Engineer: What surface of the target does this binder cover?

Analyst: A mostly helical face of an AraC family transcriptional regulator from the Terrabacteria group, where hydrophobic patches lie among charged side chains. The structures are computed, and every shift in binding is likewise a prediction, not a measurement.

Engineer: The target sequence is: MVNLVESFIFERLPEPDPNVGLVNDIASAIREDRTLIKVEDAVRQTGLHKRTLQRLFDRYVGVSPKWVIRRYRLHDAAERMEQGDPPDWLELSSELGYYDQSHFIRDFKSIVGTSPQNYIRNHE

The starting minibinder, 91 residues long, is: MEKISKEELLKAIEIVLREIRKNRNVVPFFERVERLIKLFVKAKFSSPERRKVALEFLKVLLREAENSKSPLYIKMALLSILQFMRKSLNQ

This is the structural model for those sequences.
Amino acid sequence: MVNLVESFIFERLPEPDPNVGLVNDIASAIREDRTLIKVEDAVRQTGLHKRTLQRLFDRYVGVSPKWVIRRYRLHDAAERMEQGDPPDWLELSSELGYYDQSHFIRDFKSIVGTSPQNYIRNHE
Amino acid sequence: MEKISKEELLKAIEIVLREIRKNRNVVPFFERVERLIKLFVKAKFSSPERRKVALEFLKVLLREAENSKSPLYIKMALLSILQFMRKSLNQ
Repeated sequence: MVNLVESFIFERLPEPDPNVGLVNDIASAIREDRTLIKVEDAVRQTGLHKRTLQRLFDRYVGVSPKWVIRRYRLHDAAERMEQGDPPDWLELSSELGYYDQSHFIRDFKSIVGTSPQNYIRNHE
Repeated sequence: MEKISKEELLKAIEIVLREIRKNRNVVPFFERVERLIKLFVKAKFSSPERRKVALEFLKVLLREAENSKSPLYIKMALLSILQFMRKSLNQ
């Protein structure tokens, strides 16, 4: 969201850019809607063509919508992993929209540097 | 820090990424990651308007992590941002 003071100072420019608001609304929907697990869900919800959605996010934030979706879903997984009992990895990966458990494990490992199982064991 | 080369920025990102992976407590890294974000948006975007929007988006991600009670969530948020910046600078 653009700072209101900065918006006032730059009134001589075309403002506000409606695409800034749109990007923020879509990102908020991804964060808040755990059932939004793939780019096609965002396409359906917004009515924007997939390529338009990808270009919008690239231009305004520098990430893909897939990256945003995956990050929030992996963050949802982190909450589950820290609720006490180790999760059923197959069930968790499916709920988060991963093709299979191996894909989830690779994604987690690529970010954290170790497998979800090793993380839980070492985290105590 | 405004006059940092792409290679120096990539090296700084890699150092912080490795340190975060090694540490259980990653709260001390928020300020360092925010500084790297500011350098990244300046390096990536020539338009001040694009820089401001990108900076605000990435800072929202930091705020969400800062408000979390999940150490893994915080770690993943910081690592994800760093890895994104590294990948983006290498394109």

How do they meet?

Analyst: Binder helix 3 runs past target Tyr60, Val61 and Tyr72, while helix 4 spans from target Glu82 and Phe108 to Trp67. Each mutant carries swaps in the binder and is compared with the reference, the best design so far.

Engineer: What comes of Ala54 to Ser in helix 3 and Leu79 to Tyr in helix 4?

Analyst: The mutant scores below the start. Ser54 gains a hydrogen bond to the target's Val61 backbone, and Tyr79 touches target Ile111 as leucine does. However, binder Arg21 loses its contacts with target Ile111, Val112 and Gly113, so the larger ring may displace it.

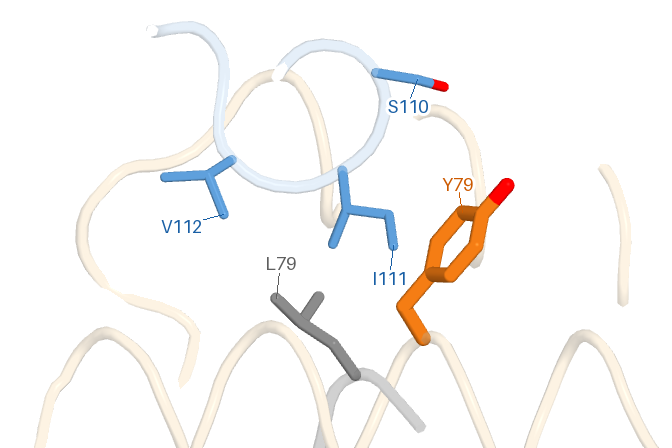
Leu79 to Tyr beside target Ser110, Ile111 and Val112, with the old side chain gray, the new orange and target residues blue. Each close-up shows one of several predicted models, with close polar atoms joined by dashes; the text counts only contacts that most of the models share.

Engineer: And Phe57 to Leu in helix 3, with Lys75 to Arg in helix 4?

Analyst: The calculation disfavors it. Leu57 keeps target Val61 but no longer reaches Ala27, while Arg75 settles against target Tyr119. The lost hydrophobic coverage may outweigh that gain.

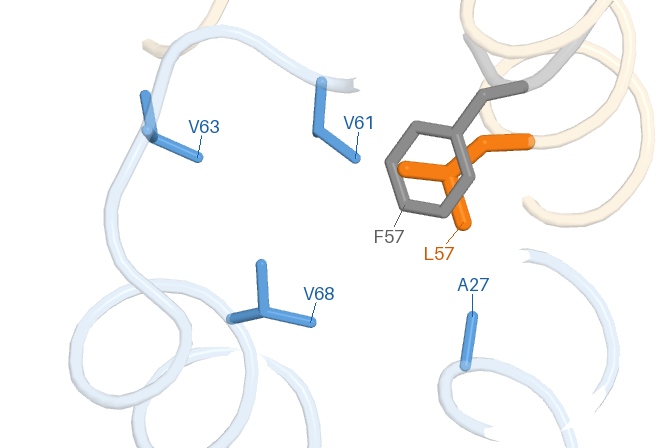
Phe57 to Leu with target Ala27, Val61, Val63 and Val68.

Engineer: What about Arg21 to Val in helix 1, Glu64 to Tyr in helix 3, and Leu79 to Phe?

Analyst: They are predicted to diminish binding sharply, and no reliable placement emerges. In the reference, Arg21 hydrogen-bonds to the target backbone at Ser110 and Ile111, and Glu64 forms a salt bridge with target Arg31. Neither replacement offers that chemistry, which may contribute.

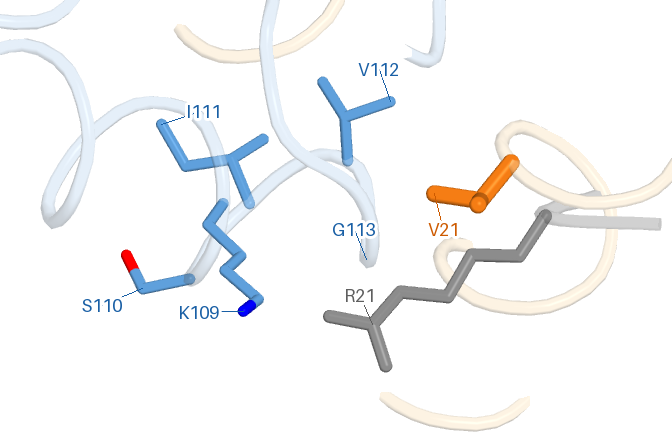
Arg21 to Val, overlaid on the reference pose, near target Ser110 and Ile111.

Engineer: Within helix 4, Met76 to Trp and Gln83 to His?

Analyst: That scores far below the reference, with an uncertain pose. Flexible Met76 fits among target Leu74, Phe108 and Val112, where a rigid indole may be too bulky. Histidine might also miss Gln83's hydrogen bonds to the target's Ser110 and Ile111 backbone.

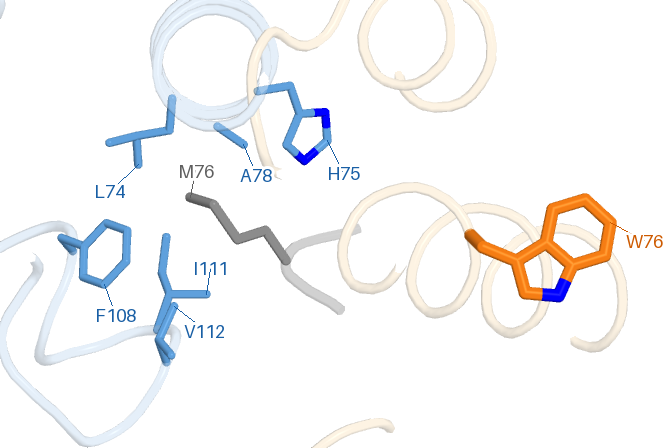
Met76 to Trp, overlaid on the reference pose, among target Leu74, Phe108 and Val112.

Engineer: How about Glu64 to Phe, with Tyr73 to Phe and Ala77 to Leu in helix 4?

Analyst: It is strongly disfavored, and its contacts cannot be read with confidence. Phenylalanine cannot form the salt bridge to target Arg31, and the other swaps both alter residues touching target His75. Any could contribute.

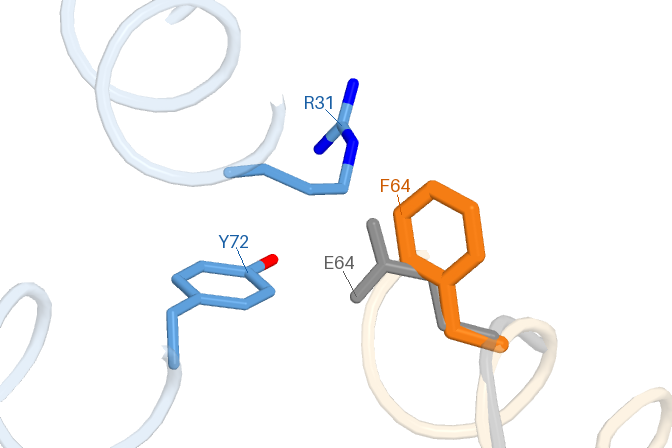
Glu64 to Phe, overlaid on the reference pose, beside target Arg31 and Tyr72.

Engineer: Arg21 to Tyr together with Glu64 to Trp?

Analyst: Predicted binding falls steeply, again without a dependable pose. Large rings replace the charged side chains that reach the target's Ser110 backbone and Arg31, plausibly sacrificing polar anchors at both sites.

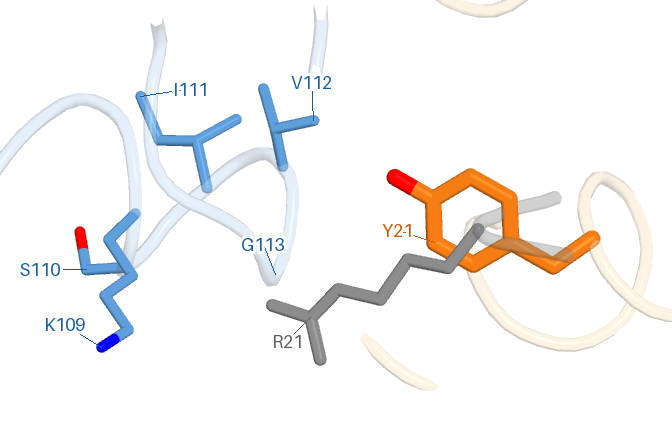
Arg21 to Tyr, overlaid on the reference pose, near target Ser110 through Gly113.

Engineer: What about Val26 to Ser in a loop and Val53 to Gly in helix 3?

Analyst: This mutant scores above the start and becomes the reference. Position 26 has no lasting target contact either way. Gly53 largely gives up valine's packing against target Val20 and Tyr60, while binder Phe57 gains target Val63 and binder Lys75 gains target Tyr119. Removing bulk may let the binder settle differently, though neither swap is isolated.

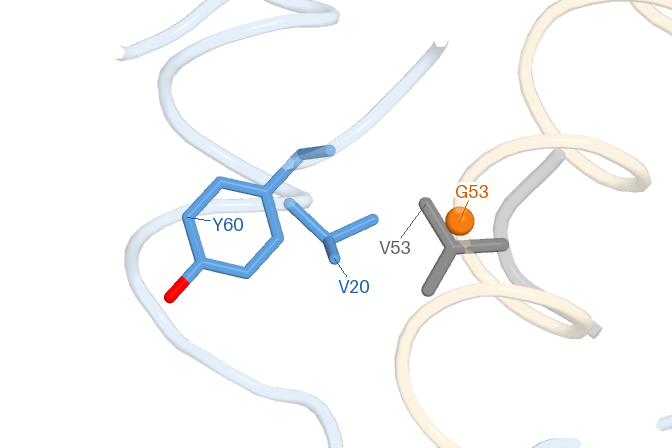
Val53 to Gly beside target Val20 and Tyr60.

Engineer: From there, Ser47 to Asp in a loop, Leu61 to Met in helix 3 and Phe84 to Leu in helix 4?

Analyst: The calculation favors them, and all three carry forward. Leu84 retains target Val63 and Trp67 but leaves Gly62, and Met61 retains target Tyr72 but leaves Trp67. The binder's Gly53 backbone gains a hydrogen bond to target Asn24. An easier fit may offset placing Asp47 near the similarly charged target Asp17.

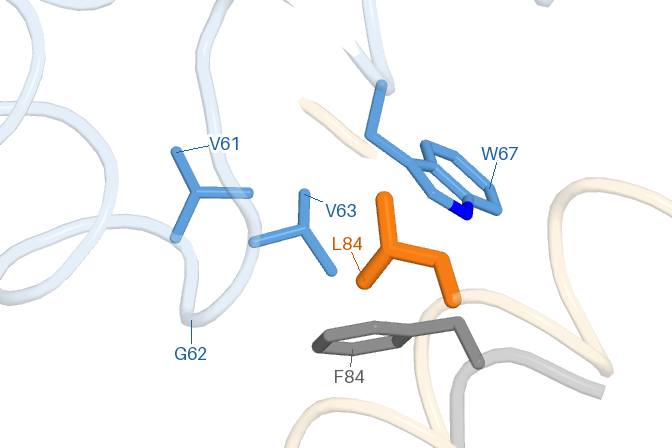
Phe84 to Leu with target Gly62, Val63 and Trp67.

Engineer: And Phe57 to Tyr, with Leu72 to Pro and Lys87 to Leu in helix 4?

Analyst: The mutant scores far lower and cannot be placed reliably. Binder Leu72 nestles among target Ala78, Met81, Phe108 and Tyr119, and its backbone hydrogen-bonds to target Glu82. Proline, shorter and lacking an amide hydrogen, could disrupt both interactions, although the other swaps also change interface residues.

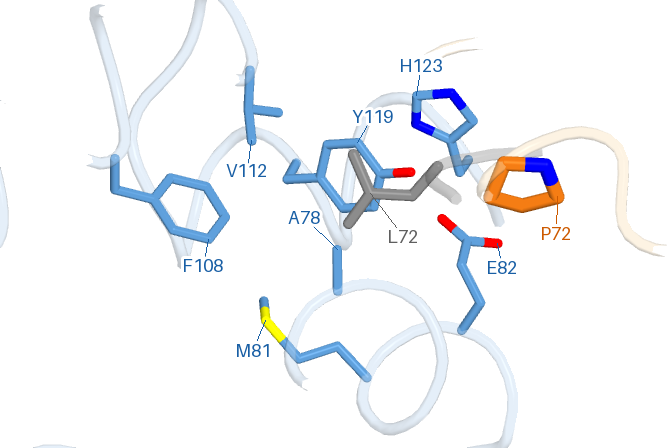
Leu72 to Pro among target Ala78, Met81, Glu82, Phe108 and Tyr119.

Engineer: What do Ala77 to Leu and Leu84 to Val do?

Analyst: They are predicted to diminish binding. Leu77 makes fuller contact with target His75 than alanine does, but Val84 keeps only target Trp67 and loses Val63. Valine may be too short, and it generally suits helices less well.

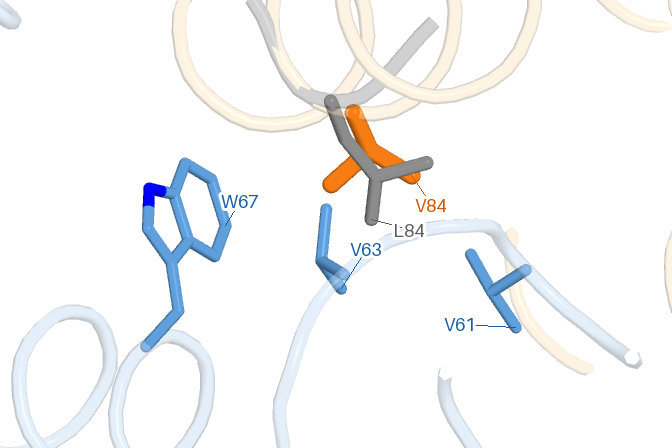
Leu84 to Val with target Val61, Val63 and Trp67.

Engineer: Tyr73 to Phe with Leu84 to His?

Analyst: The pair is heavily disfavored. Phe73 still touches target His75, while His84 keeps target Val63 and Trp67 and adds Gly62. Binder Gly53 loses its bond to target Asn24. A polar ring may suit this hydrophobic patch poorly, though the contacts hardly explain so large a drop.

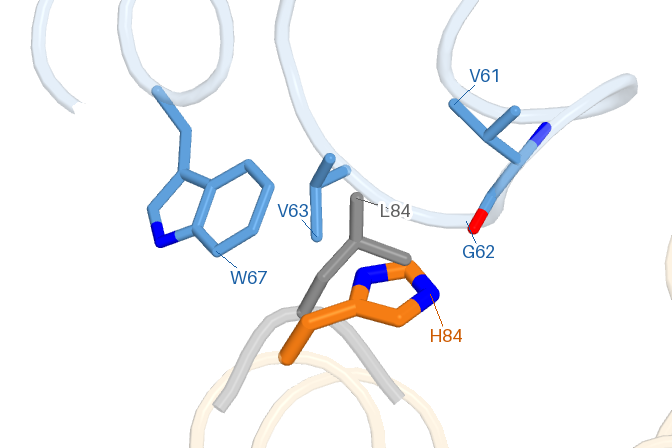
Leu84 to His beside target Gly62, Val63 and Trp67.

Engineer: What of Phe45 to Met in a loop, Met61 to Phe and Leu84 to Phe?

Analyst: That scores far below the reference. Met45 loses the packing against target Tyr60, Phe61 adds target His75, and Phe84 regains target Gly62. As in the histidine mutant, Gly53's hydrogen bond disappears, suggesting that a ring at 84 shifts the binder, but the effects cannot be separated.

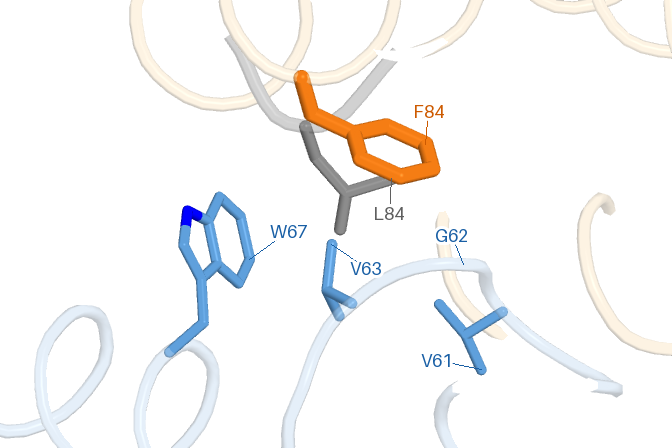
Leu84 to Phe near target Gly62, Val63 and Trp67.

Engineer: Phe57 to Ser, Leu72 to Tyr and Tyr73 to Asp?

Analyst: The calculation strongly disfavors them and gives no trustworthy pose. The swaps remove rings that cover target Ala27, Val61, Val68 and His75, and enlarge the residue beside target Met81. Lost packing and crowding are both plausible.

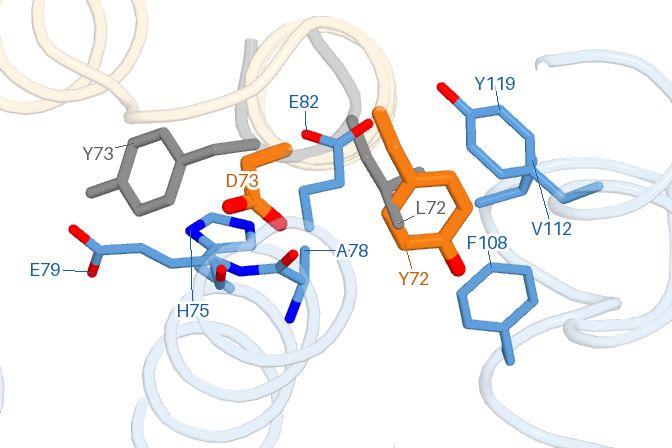
Leu72 to Tyr and Tyr73 to Asp, overlaid on the reference pose, near target His75, Glu82 and Phe108.

Engineer: How about Arg24 to Gly in a loop, with Leu79 to Ser?

Analyst: It scores about level, so the reference stays. Gly24 loses arginine's contacts with target Asn122 and His123, while Ser79 still touches target Ile111 and adds a hydrogen bond to its backbone. Either the changes offset each other or neither original side chain matters much.

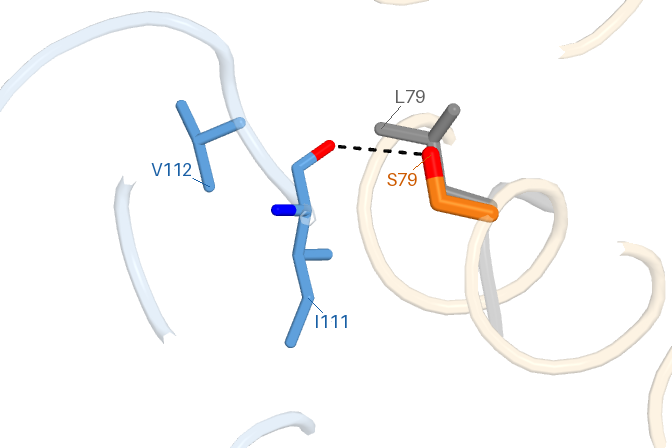
Leu79 to Ser beside target Ile111 and Val112.

Engineer: In helix 3, Arg50 to Ala and Glu56 to Gln?

Analyst: They are predicted to boost binding, making this the reference. Ala50 still touches target Arg59 but no longer sets a positive charge beside it, probably easing repulsion. Gln56 keeps the contact with target Asn24 and may contribute too. New hydrogen bonds join binder Ala54 and Ser88 to the target backbone at Tyr60 and Gly62, respectively.

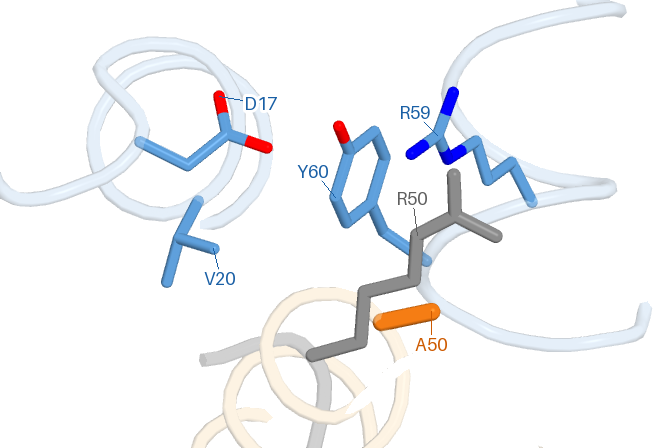
Arg50 to Ala with target Asp17, Val20, Arg59 and Tyr60.

Engineer: And Phe45 to Tyr, Glu49 to Gly in helix 3, and Glu64 to Gln?

Analyst: Predicted binding is essentially unchanged, and the reference stands. Tyr45 trades packing against target Val61 for a hydrogen bond to the Gly62 backbone. Gly49 sheds both a hydrogen bond and a likely repulsion with target Asp17. Gln64 touches target Arg31 without the salt bridge, so that charge appears dispensable in this combination.

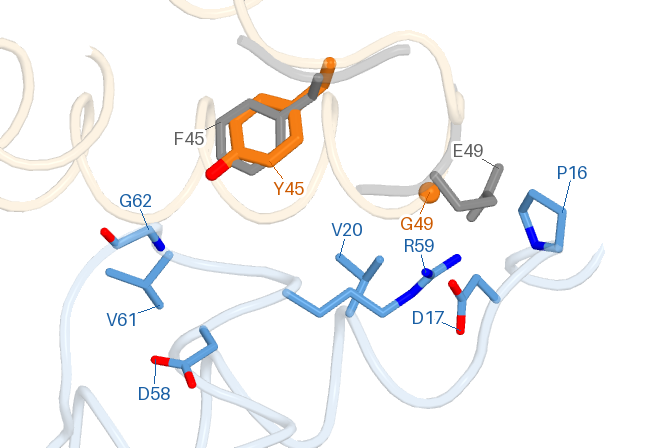
Phe45 to Tyr and Glu49 to Gly near target Asp17, Val61 and Gly62.

Engineer: Which design comes out best overall?

Analyst: The one carrying Val26 to Ser, Ser47 to Asp, Arg50 to Ala, Val53 to Gly, Glu56 to Gln, Leu61 to Met and Phe84 to Leu. It scores far above the start, with a confidently predicted interface. Its sequence is: MEKISKEELLKAIEIVLREIRKNRNSVPFFERVERLIKLFVKAKFSDPEARKGALQFLKVMLREAENSKSPLYIKMALLSILQLMRKSLNQ

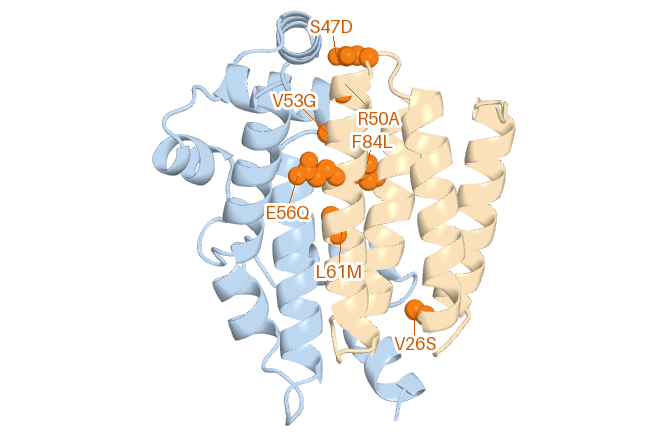
The final complex, with the target pale blue, the binder pale orange and side chains that differ from the start as orange spheres.

Engineer: So what does this target want from a binder?

Analyst: The predictions favor nonaromatic hydrophobic residues along helix 4: Leu72 and Met76 around target Phe108, and Leu84 against target Val63 and Trp67. In helix 3, they favor Phe57 over target Ala27 and Val61, flexible Met61 by target Tyr72, and small residues at 50 and 53. Polar contacts complete the interface, with binder Arg21 and Gln83 bonding to the target's Ser110 and Ile111 backbone, Asp47 now pairing with target Arg59, and glutamate or glutamine at 64 meeting target Arg31.

They disfavor mutants with rings at binder positions 64, 76 or 79, smaller residues at 57, or replacements for Arg21, Leu72 or Leu84, and they suggest keeping positive charge away from target Arg59. Because the swaps come in groups, each preference remains an inference.